The target was a YdhG-like domain-containing protein from Streptomyces.

Target sequence: MARVPAMTGRGPEGWDVVVGAASEEVAGIARRAREVVRGVMPDAVEEVDEGARLLGFTFAPGTYKGLVVGLVLHARHVNLMFAEGAALDGGGLLEGTGKKARHIKLRAAEDAADPRIAALLAEAAARVRDRLAAG

Starting nanobody, numbered sequentially along the chain: QVQLQESGGGLVQPGGSLRLSCAASGFTVRDARYYWVRQAPEKGLEWVSTIKEGSDKTYYKDSVKGRFTVSRDNAKNTLYLQMNSLKPEDAAQYYCAANVNEGGKKNFYRGQGTQVTVSS

Computed backbone of the complex, before any changes:
Amino acid sequence: MARVPAMTGRGPEGWDVVVGAASEEVAGIARRAREVVRGVMPDAVEEVDEGARLLGFTFAPGTYKGLVVGLVLHARHVNLMFAEGAALDGGGLLEGTGKKARHIKLRAAEDAADPRIAALLAEAAARVRDRLAAG
Amino acid sequence: QVQLQESGGGLVQPGGSLRLSCAASGFTVRDARYYWVRQAPEKGLEWVSTIKEGSDKTYYKDSVKGRFTVSRDNAKNTLYLQMNSLKPEDAAQYYCAANVNEGGKKNFYRGQGTQVTVSS
Repeated sequence: MARVPAMTGRGPEGWDVVVGAASEEVAGIARRAREVVRGVMPDAVEEVDEGARLLGFTFAPGTYKGLVVGLVLHARHVNLMFAEGAALDGGGLLEGTGKKARHIKLRAAEDAADPRIAALLAEAAARVRDRLAAG
Repeated sequence: QVQLQESGGGLVQPGGSLRLSCAASGFTVRDARYYWVRQAPEKGLEWVSTIKEGSDKTYYKDSVKGRFTVSRDNAKNTLYLQMNSLKPEDAAQYYCAANVNEGGKKNFYRGQGTQVTVSS
């Protein structure tokens, strides 16, 4: 088992570890989804949890309160997880049974290109920004 | 049947303005969530803006904030996109799209598009 020699954690080095361990199919999905998220919220900070195979997008690094969305890499798909997805109207796209989190299952890179996903990301980002501004 | 028809595209110089229209039929525009999306050559569909059903709440892609304004005229069953300070990177085929509630289920519809060209 090869381990990336660079330190794990936030930023591109942790991302390379998670993606490098994934199949080419899953890696392609993750890269496309990352492009979509960055296009909607370019000022979000990326945080990586290698153990969870998660790339998080946050407006308040180091806090759960600032987490907007995350990419969770699985063996054959990527979940686009919305931390407060239960409060969003996904128009039928959102799945999950948790108290707050919901996800969209991405099985191909083109699934991330659905413009409804970009619209939902913008709504989610606005909600987190508004909440952080209120304290 | 649900139909969306875009109009108002054309050729404009950088810094110019255009107003796109989206005429809706087969549903009440007040009851639907609307999107503008665009597609440049050799690129995928890109979300531009949203206006929510039953409210004035709007969302914009960062690169168009302050330049583009989406609005709705419920009496005319028409959605608008006012585009100011146009840049070459805004050139694309622009589509109006909607989530329409049909019997408790939301269905997604998209029009044929209208071309916006920005060149000197």

All structures and binding changes below were computed, not measured.

Trial 1 gave the binder lysine in place of Arg33, serine in place of Thr50 and glutamine in place of Phe108. On the target, Arg33 had formed a salt bridge with Glu123, Thr50 had grazed Ala119, and Phe108 had rested against Arg116. The predicted verdict was a large loss. No reliable binding pose emerged, and the three effects could not be separated.

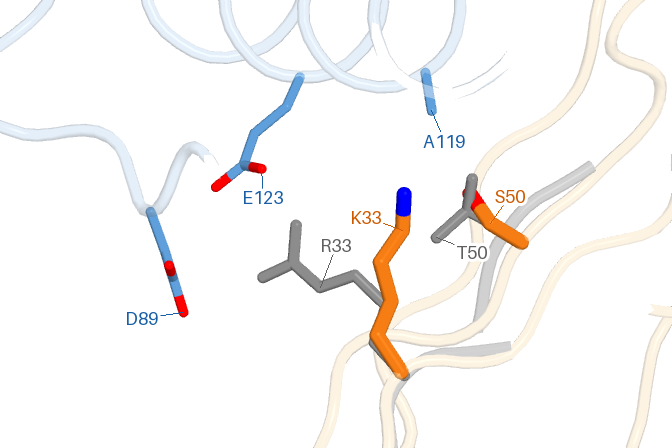
Lysine in place of Arg33 and serine in place of Thr50, overlaid on the baseline pose, with old side chains gray, new ones orange, and target Asp89, Ala119 and Glu123 blue. Here and below, any dashes link polar atoms that lie close in one sampled model; only those that persist from model to model count as bonds in the text.

Trial 2 put asparagine in place of Lys52, a CDR2 residue salt-bridged to target Glu123. Upon this mutation, the complex was predicted to form less readily. The variant could not be placed with confidence, perhaps because a short, neutral amide could not maintain the charge pair.

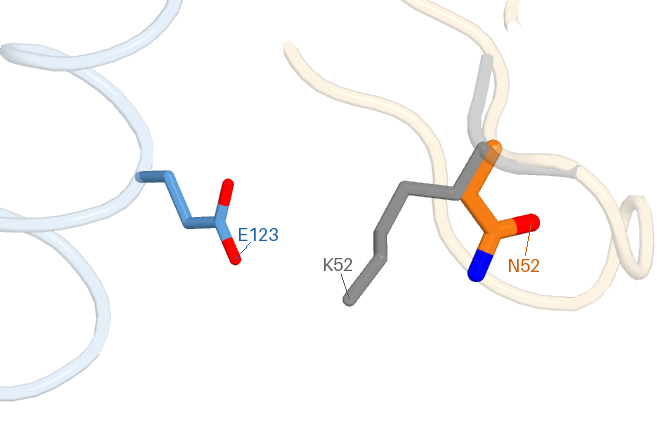
Asparagine in place of Lys52, overlaid on the baseline pose beside target Glu123.

Trial 3 combined phenylalanine in place of Arg33 with serine in place of Phe108, replacing partners of target Glu123 and Arg116, respectively. The consequence was worse modelled binding. The pose was uncertain, and losing either the salt bridge or the ring at 108 could have been responsible.

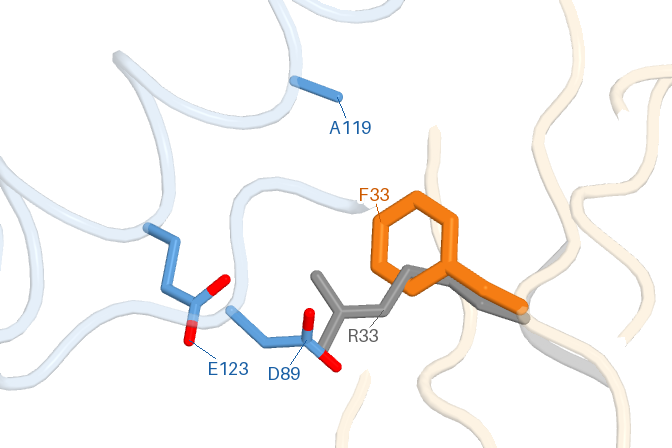
Phenylalanine in place of Arg33, overlaid on the baseline pose near target Asp89, Ala119 and Glu123.

Trial 4 introduced aspartate in place of Arg33, methionine in place of Tyr34 and tryptophan in place of Lys106. Arg33 had paired with target Glu123, Tyr34 had made no lasting contact, and Lys106 had paired with target Asp89 while touching Gly91. The set was predicted to weaken binding greatly. No convincing pose resulted, and Asp33 may have been repelled by the target's nearby carboxylates.

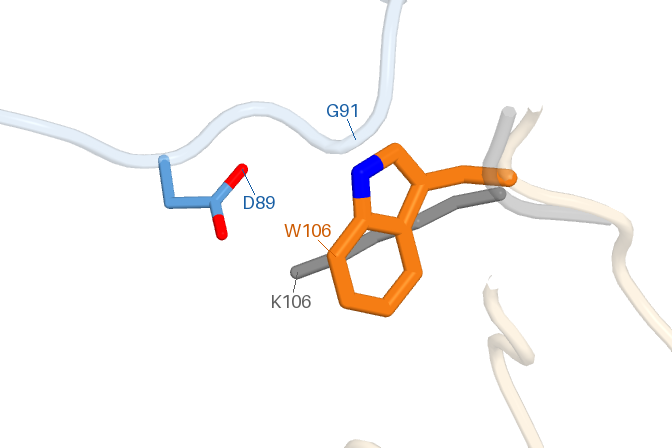
Tryptophan in place of Lys106, overlaid on the baseline pose near target Asp89 and Gly91.

Trial 5, still from the starting design, tested only tryptophan in place of Lys106, the CDR3 partner of target Asp89 and Gly91. The computed verdict was a large gain, and the variant became the baseline. Trp106 lay against target Gly91 and Gly92, whose lack of side chains probably exposed backbone that suited a flat ring. Elsewhere, binder Arg33 gained a hydrogen bond to the target's Asp89 backbone, binder Tyr35 and Lys52 gained packing against target Arg116 and Glu123, and binder Glu53 no longer sat near the like charge of Asp89. Trial 4's loss thus seemed to stem from its other mutations.

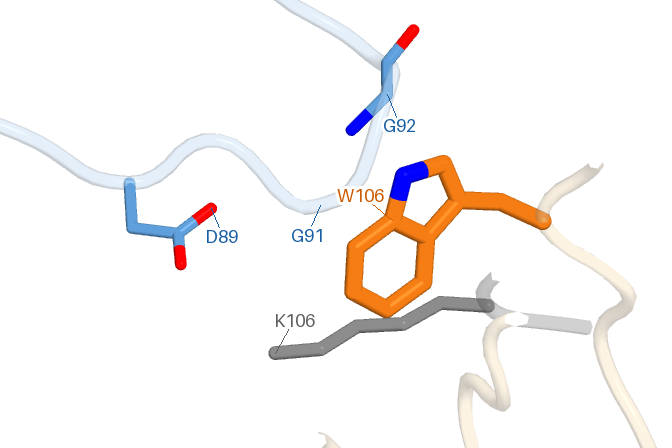
Tryptophan in place of Lys106, with target Asp89, Gly91 and Gly92.

Trial 6 brought phenylalanine in place of both Val29 and Arg33, and arginine in place of Glu53. Only Arg33 had steadily engaged the target, holding Asp89 through packing, a salt bridge and a backbone hydrogen bond. With these mutations, the modelled complex formed more readily, and all three were kept. Phe33 covered target Asp89 and Gly91, Arg53 took over the salt bridge, and binder Lys52 supplied the hydrogen bond, while Phe29 made no steady contact. Adding a ring while preserving the charge pair plausibly helped, though no mutation was isolated.

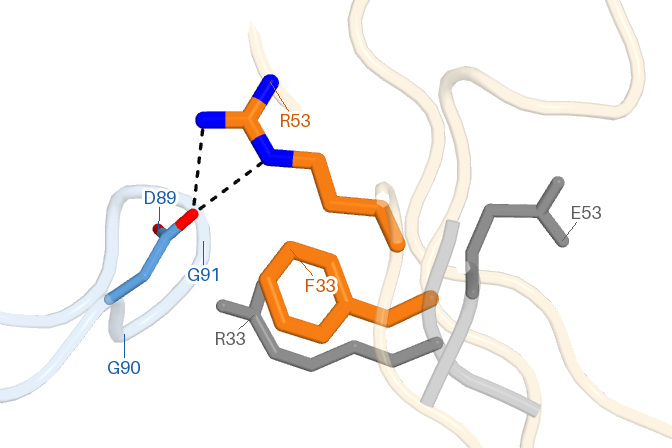
Phenylalanine in place of Arg33 and arginine in place of Glu53, with target Asp89, Gly90 and Gly91.

Trial 7 placed serine in place of Lys52, arginine in place of Tyr59 and tryptophan in place of Phe108. On the target, Lys52 had held Asp89 and Glu123, Tyr59 had touched Glu123 and Ala126, and Phe108 had touched Pro115 and Arg116. As a result, predicted binding worsened sharply. With no dependable pose and three contact sites altered, the cause remained unresolved.

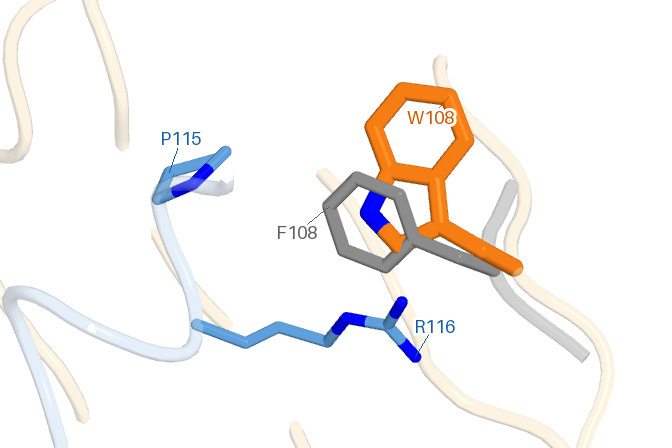
Tryptophan in place of Phe108, overlaid on the baseline pose near target Pro115 and Arg116.

Trial 8 gave CDR3 aspartate in place of Asn99, proline in place of Trp106 and methionine in place of Phe108. Asn99 had hydrogen-bonded to target Arg116 and the Gly91 backbone, while the two rings had covered the target's glycine pair, Pro115 and Arg116. The predicted verdict was a heavy loss. Asp99 formed a salt bridge with Arg116, but the Gly91 hydrogen bond disappeared, Pro106 only brushed the target, and Met108 lost Pro115. The new charge pair apparently could not compensate.

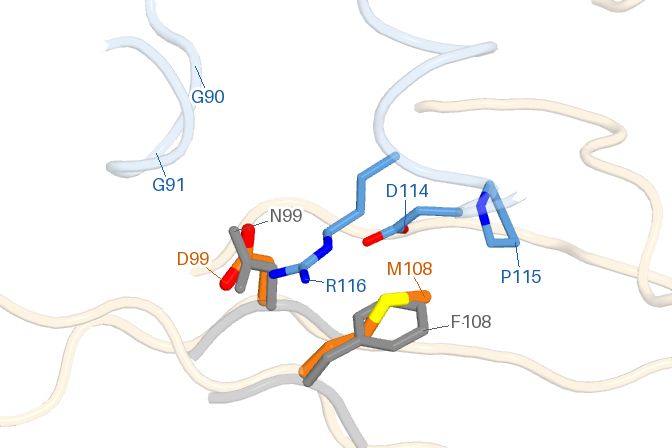
Aspartate in place of Asn99 and methionine in place of Phe108, with target Gly91, Pro115 and Arg116.

Trial 9 paired methionine in place of Tyr34, which had no steady target contact, with asparagine in place of Thr50, which had grazed target Ala119. Upon these mutations, the complex was expected to form more readily, and both joined the baseline. Met34 likewise lacked a steady contact and Asn50 only skimmed Ala119, so the contacts did not explain the gain.

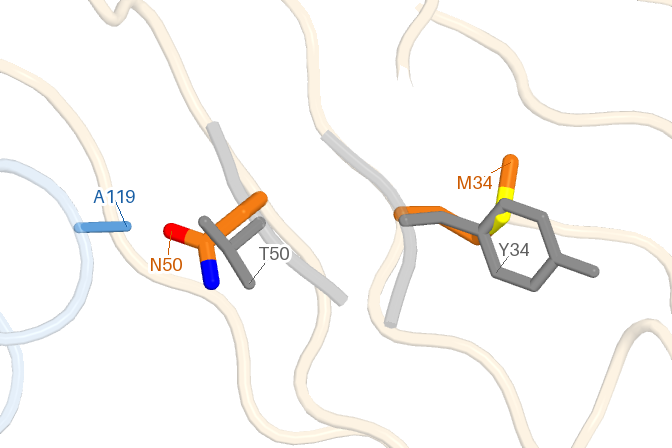
Asparagine in place of Thr50 and methionine in place of Tyr34, with target Ala119.

Trial 10 isolated tryptophan in place of Phe108, which had leaned on target Pro115 and Arg116. The consequence was far worse computed binding. No trustworthy pose remained, suggesting that the larger ring fitted this site poorly and may also have hurt trial 7.

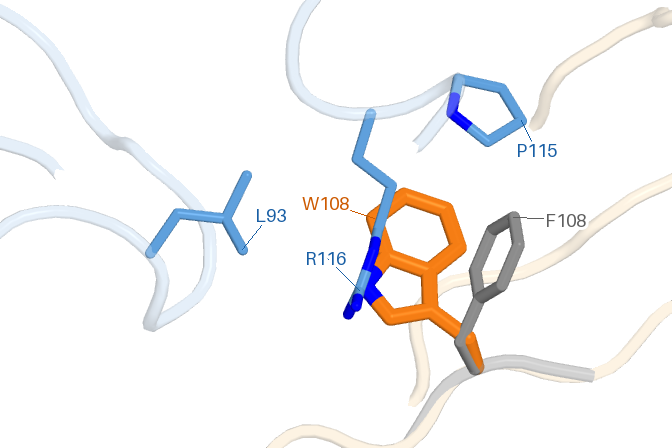
Tryptophan in place of Phe108, overlaid on the baseline pose near target Leu93, Pro115 and Arg116.

Trial 11 tried phenylalanine in place of Trp106, the ring over target Gly91 and Gly92. This mutation was predicted to strengthen binding and was carried forward. Phe106 touched the same glycines. The smaller ring may have sat more comfortably, although the contacts alone did not show why.

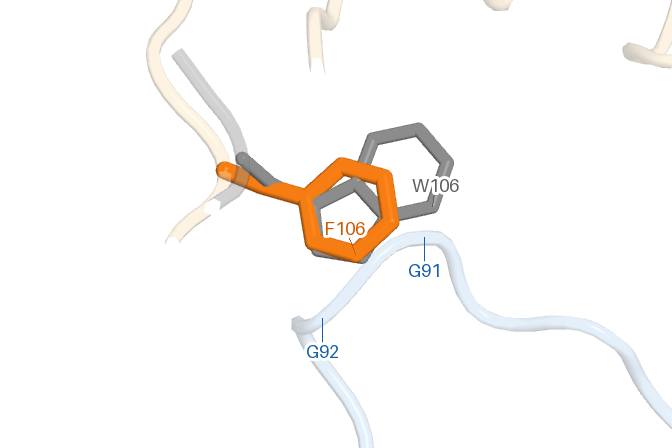
Phenylalanine in place of Trp106, with target Gly91 and Gly92.

Trial 12 put aspartate in place of Lys52, the partner of target Asp89 and Glu123, and tryptophan in place of Asn99, the partner of target Gly91 and Arg116. The modelled verdict was a large loss, with no settled pose. Charge reversal beside two target acids, bulk at a hydrogen-bonding site, or both could have accounted for it.

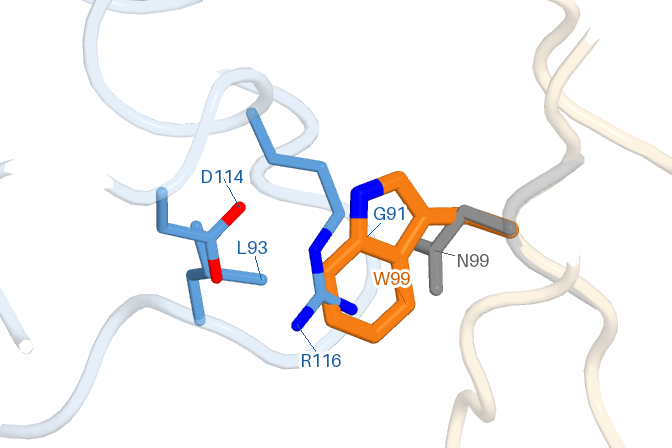
Tryptophan in place of Asn99, overlaid on the baseline pose near target Gly91, Leu93, Asp114 and Arg116.

Trial 13 used phenylalanine in place of Asn50, asparagine in place of Arg53 and threonine in place of Asn99. On the target, Asn50 had by then settled against Ala119, Arg53 had paired with Asp89, and Asn99 had linked Gly91 and Arg116. With these mutations, the complex was predicted to form far less readily. Its geometry was uncertain, leaving crowding at Ala119 and lost polar bonds as possible reasons.

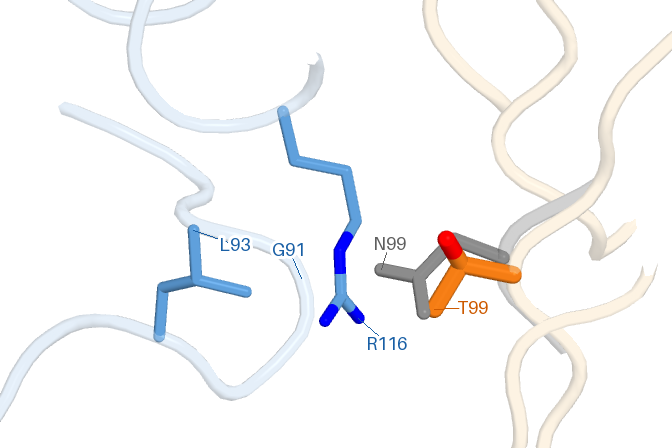
Threonine in place of Asn99, overlaid on the baseline pose near target Gly91, Leu93 and Arg116.

Trial 14 tested valine in place of Phe108, which had packed against target Pro115 and Arg116. Predicted binding worsened greatly as a result, and no reliable pose was found. The short, branched side chain probably could not span the surface that phenylalanine had covered.

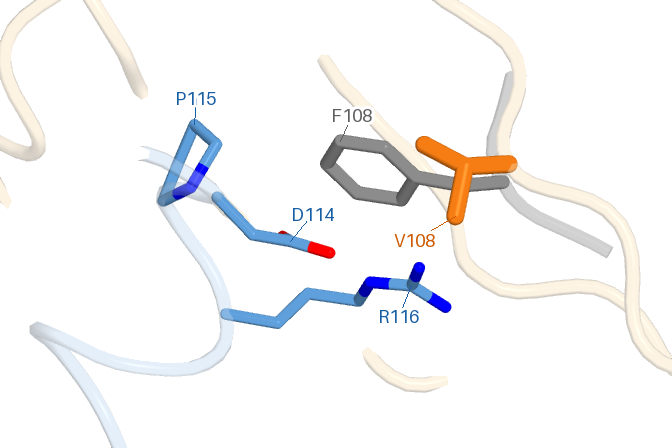
Valine in place of Phe108, overlaid on the baseline pose near target Asp114, Pro115 and Arg116.

Trial 15 introduced tyrosine in place of Phe106, which had covered target Gly91 and Gly92. The mutation was predicted to leave binding about unchanged, and the baseline kept phenylalanine. Tyr106 met the same glycines, so its hydroxyl appeared to add little.

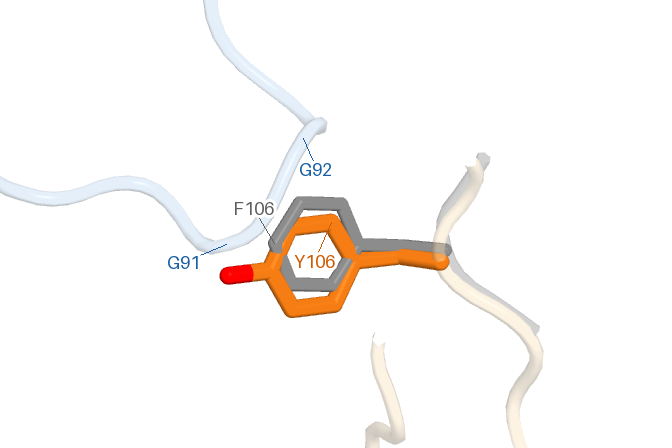
Tyrosine in place of Phe106, with target Gly91 and Gly92.

Trial 16 put valine in place of Phe106, at the same pair of target glycines. The computed verdict was a large loss. The variant could not be confidently positioned, consistent with this loop favoring a broad, flat ring over a small aliphatic group.

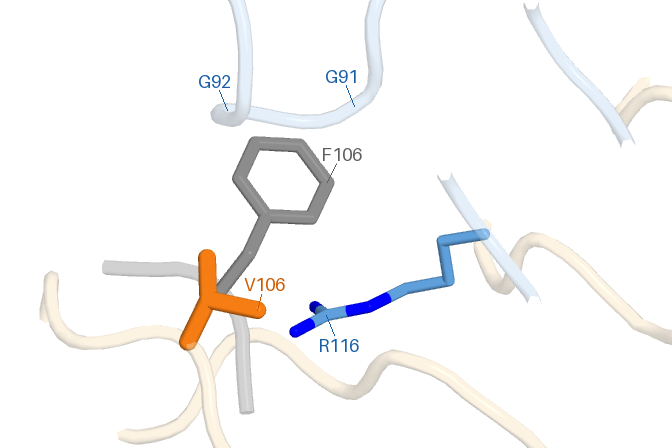
Valine in place of Phe106, overlaid on the baseline pose near target Gly91, Gly92 and Arg116.

The best design was that of trial 11, predicted to bind far better than the start. It carried the new residues Phe29, Phe33, Met34, Asn50, Arg53 and Phe106.

Final sequence: QVQLQESGGGLVQPGGSLRLSCAASGFTFRDAFMYWVRQAPEKGLEWVSNIKRGSDKTYYKDSVKGRFTVSRDNAKNTLYLQMNSLKPEDAAQYYCAANVNEGGKFNFYRGQGTQVTVSS

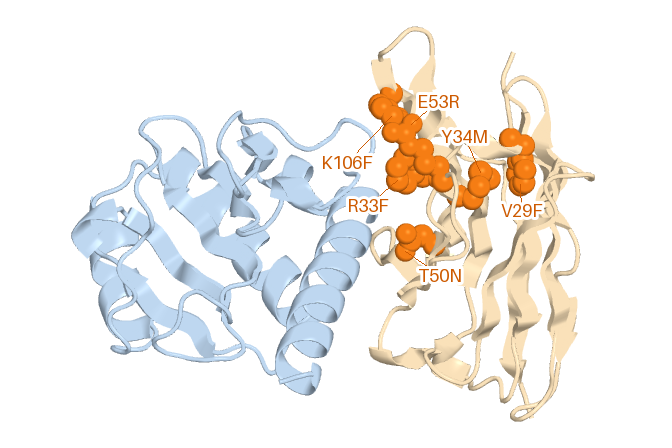
The whole final complex, with the target pale blue, the binder pale orange and side chains that differ from the start as orange spheres.

At the target's loop from Asp89 to Gly92, the predictions favored aromatic rings alongside positive charge. Binder position 106 did best with phenylalanine or tyrosine, followed by tryptophan. Binder Phe33 and Arg53, favored as part of one set, supplied packing and a salt bridge. Binder Lys52 and Asn99 tied this loop to target Glu123 and Arg116, suggesting a long cation at 52 and a small amide at 99.

Along the target's helix from Pro115 to Ala126, the predictions favored keeping phenylalanine at binder position 108, with further packing from binder Tyr35, Val37, Leu45, Trp47, Asn50 and Tyr59. They argued against tryptophan or valine at 108, valine at 106 and asparagine at 52. Acidic residues at 33 or 52 and replacements of Asn99 also looked unfavorable, although these were tested only alongside other mutations.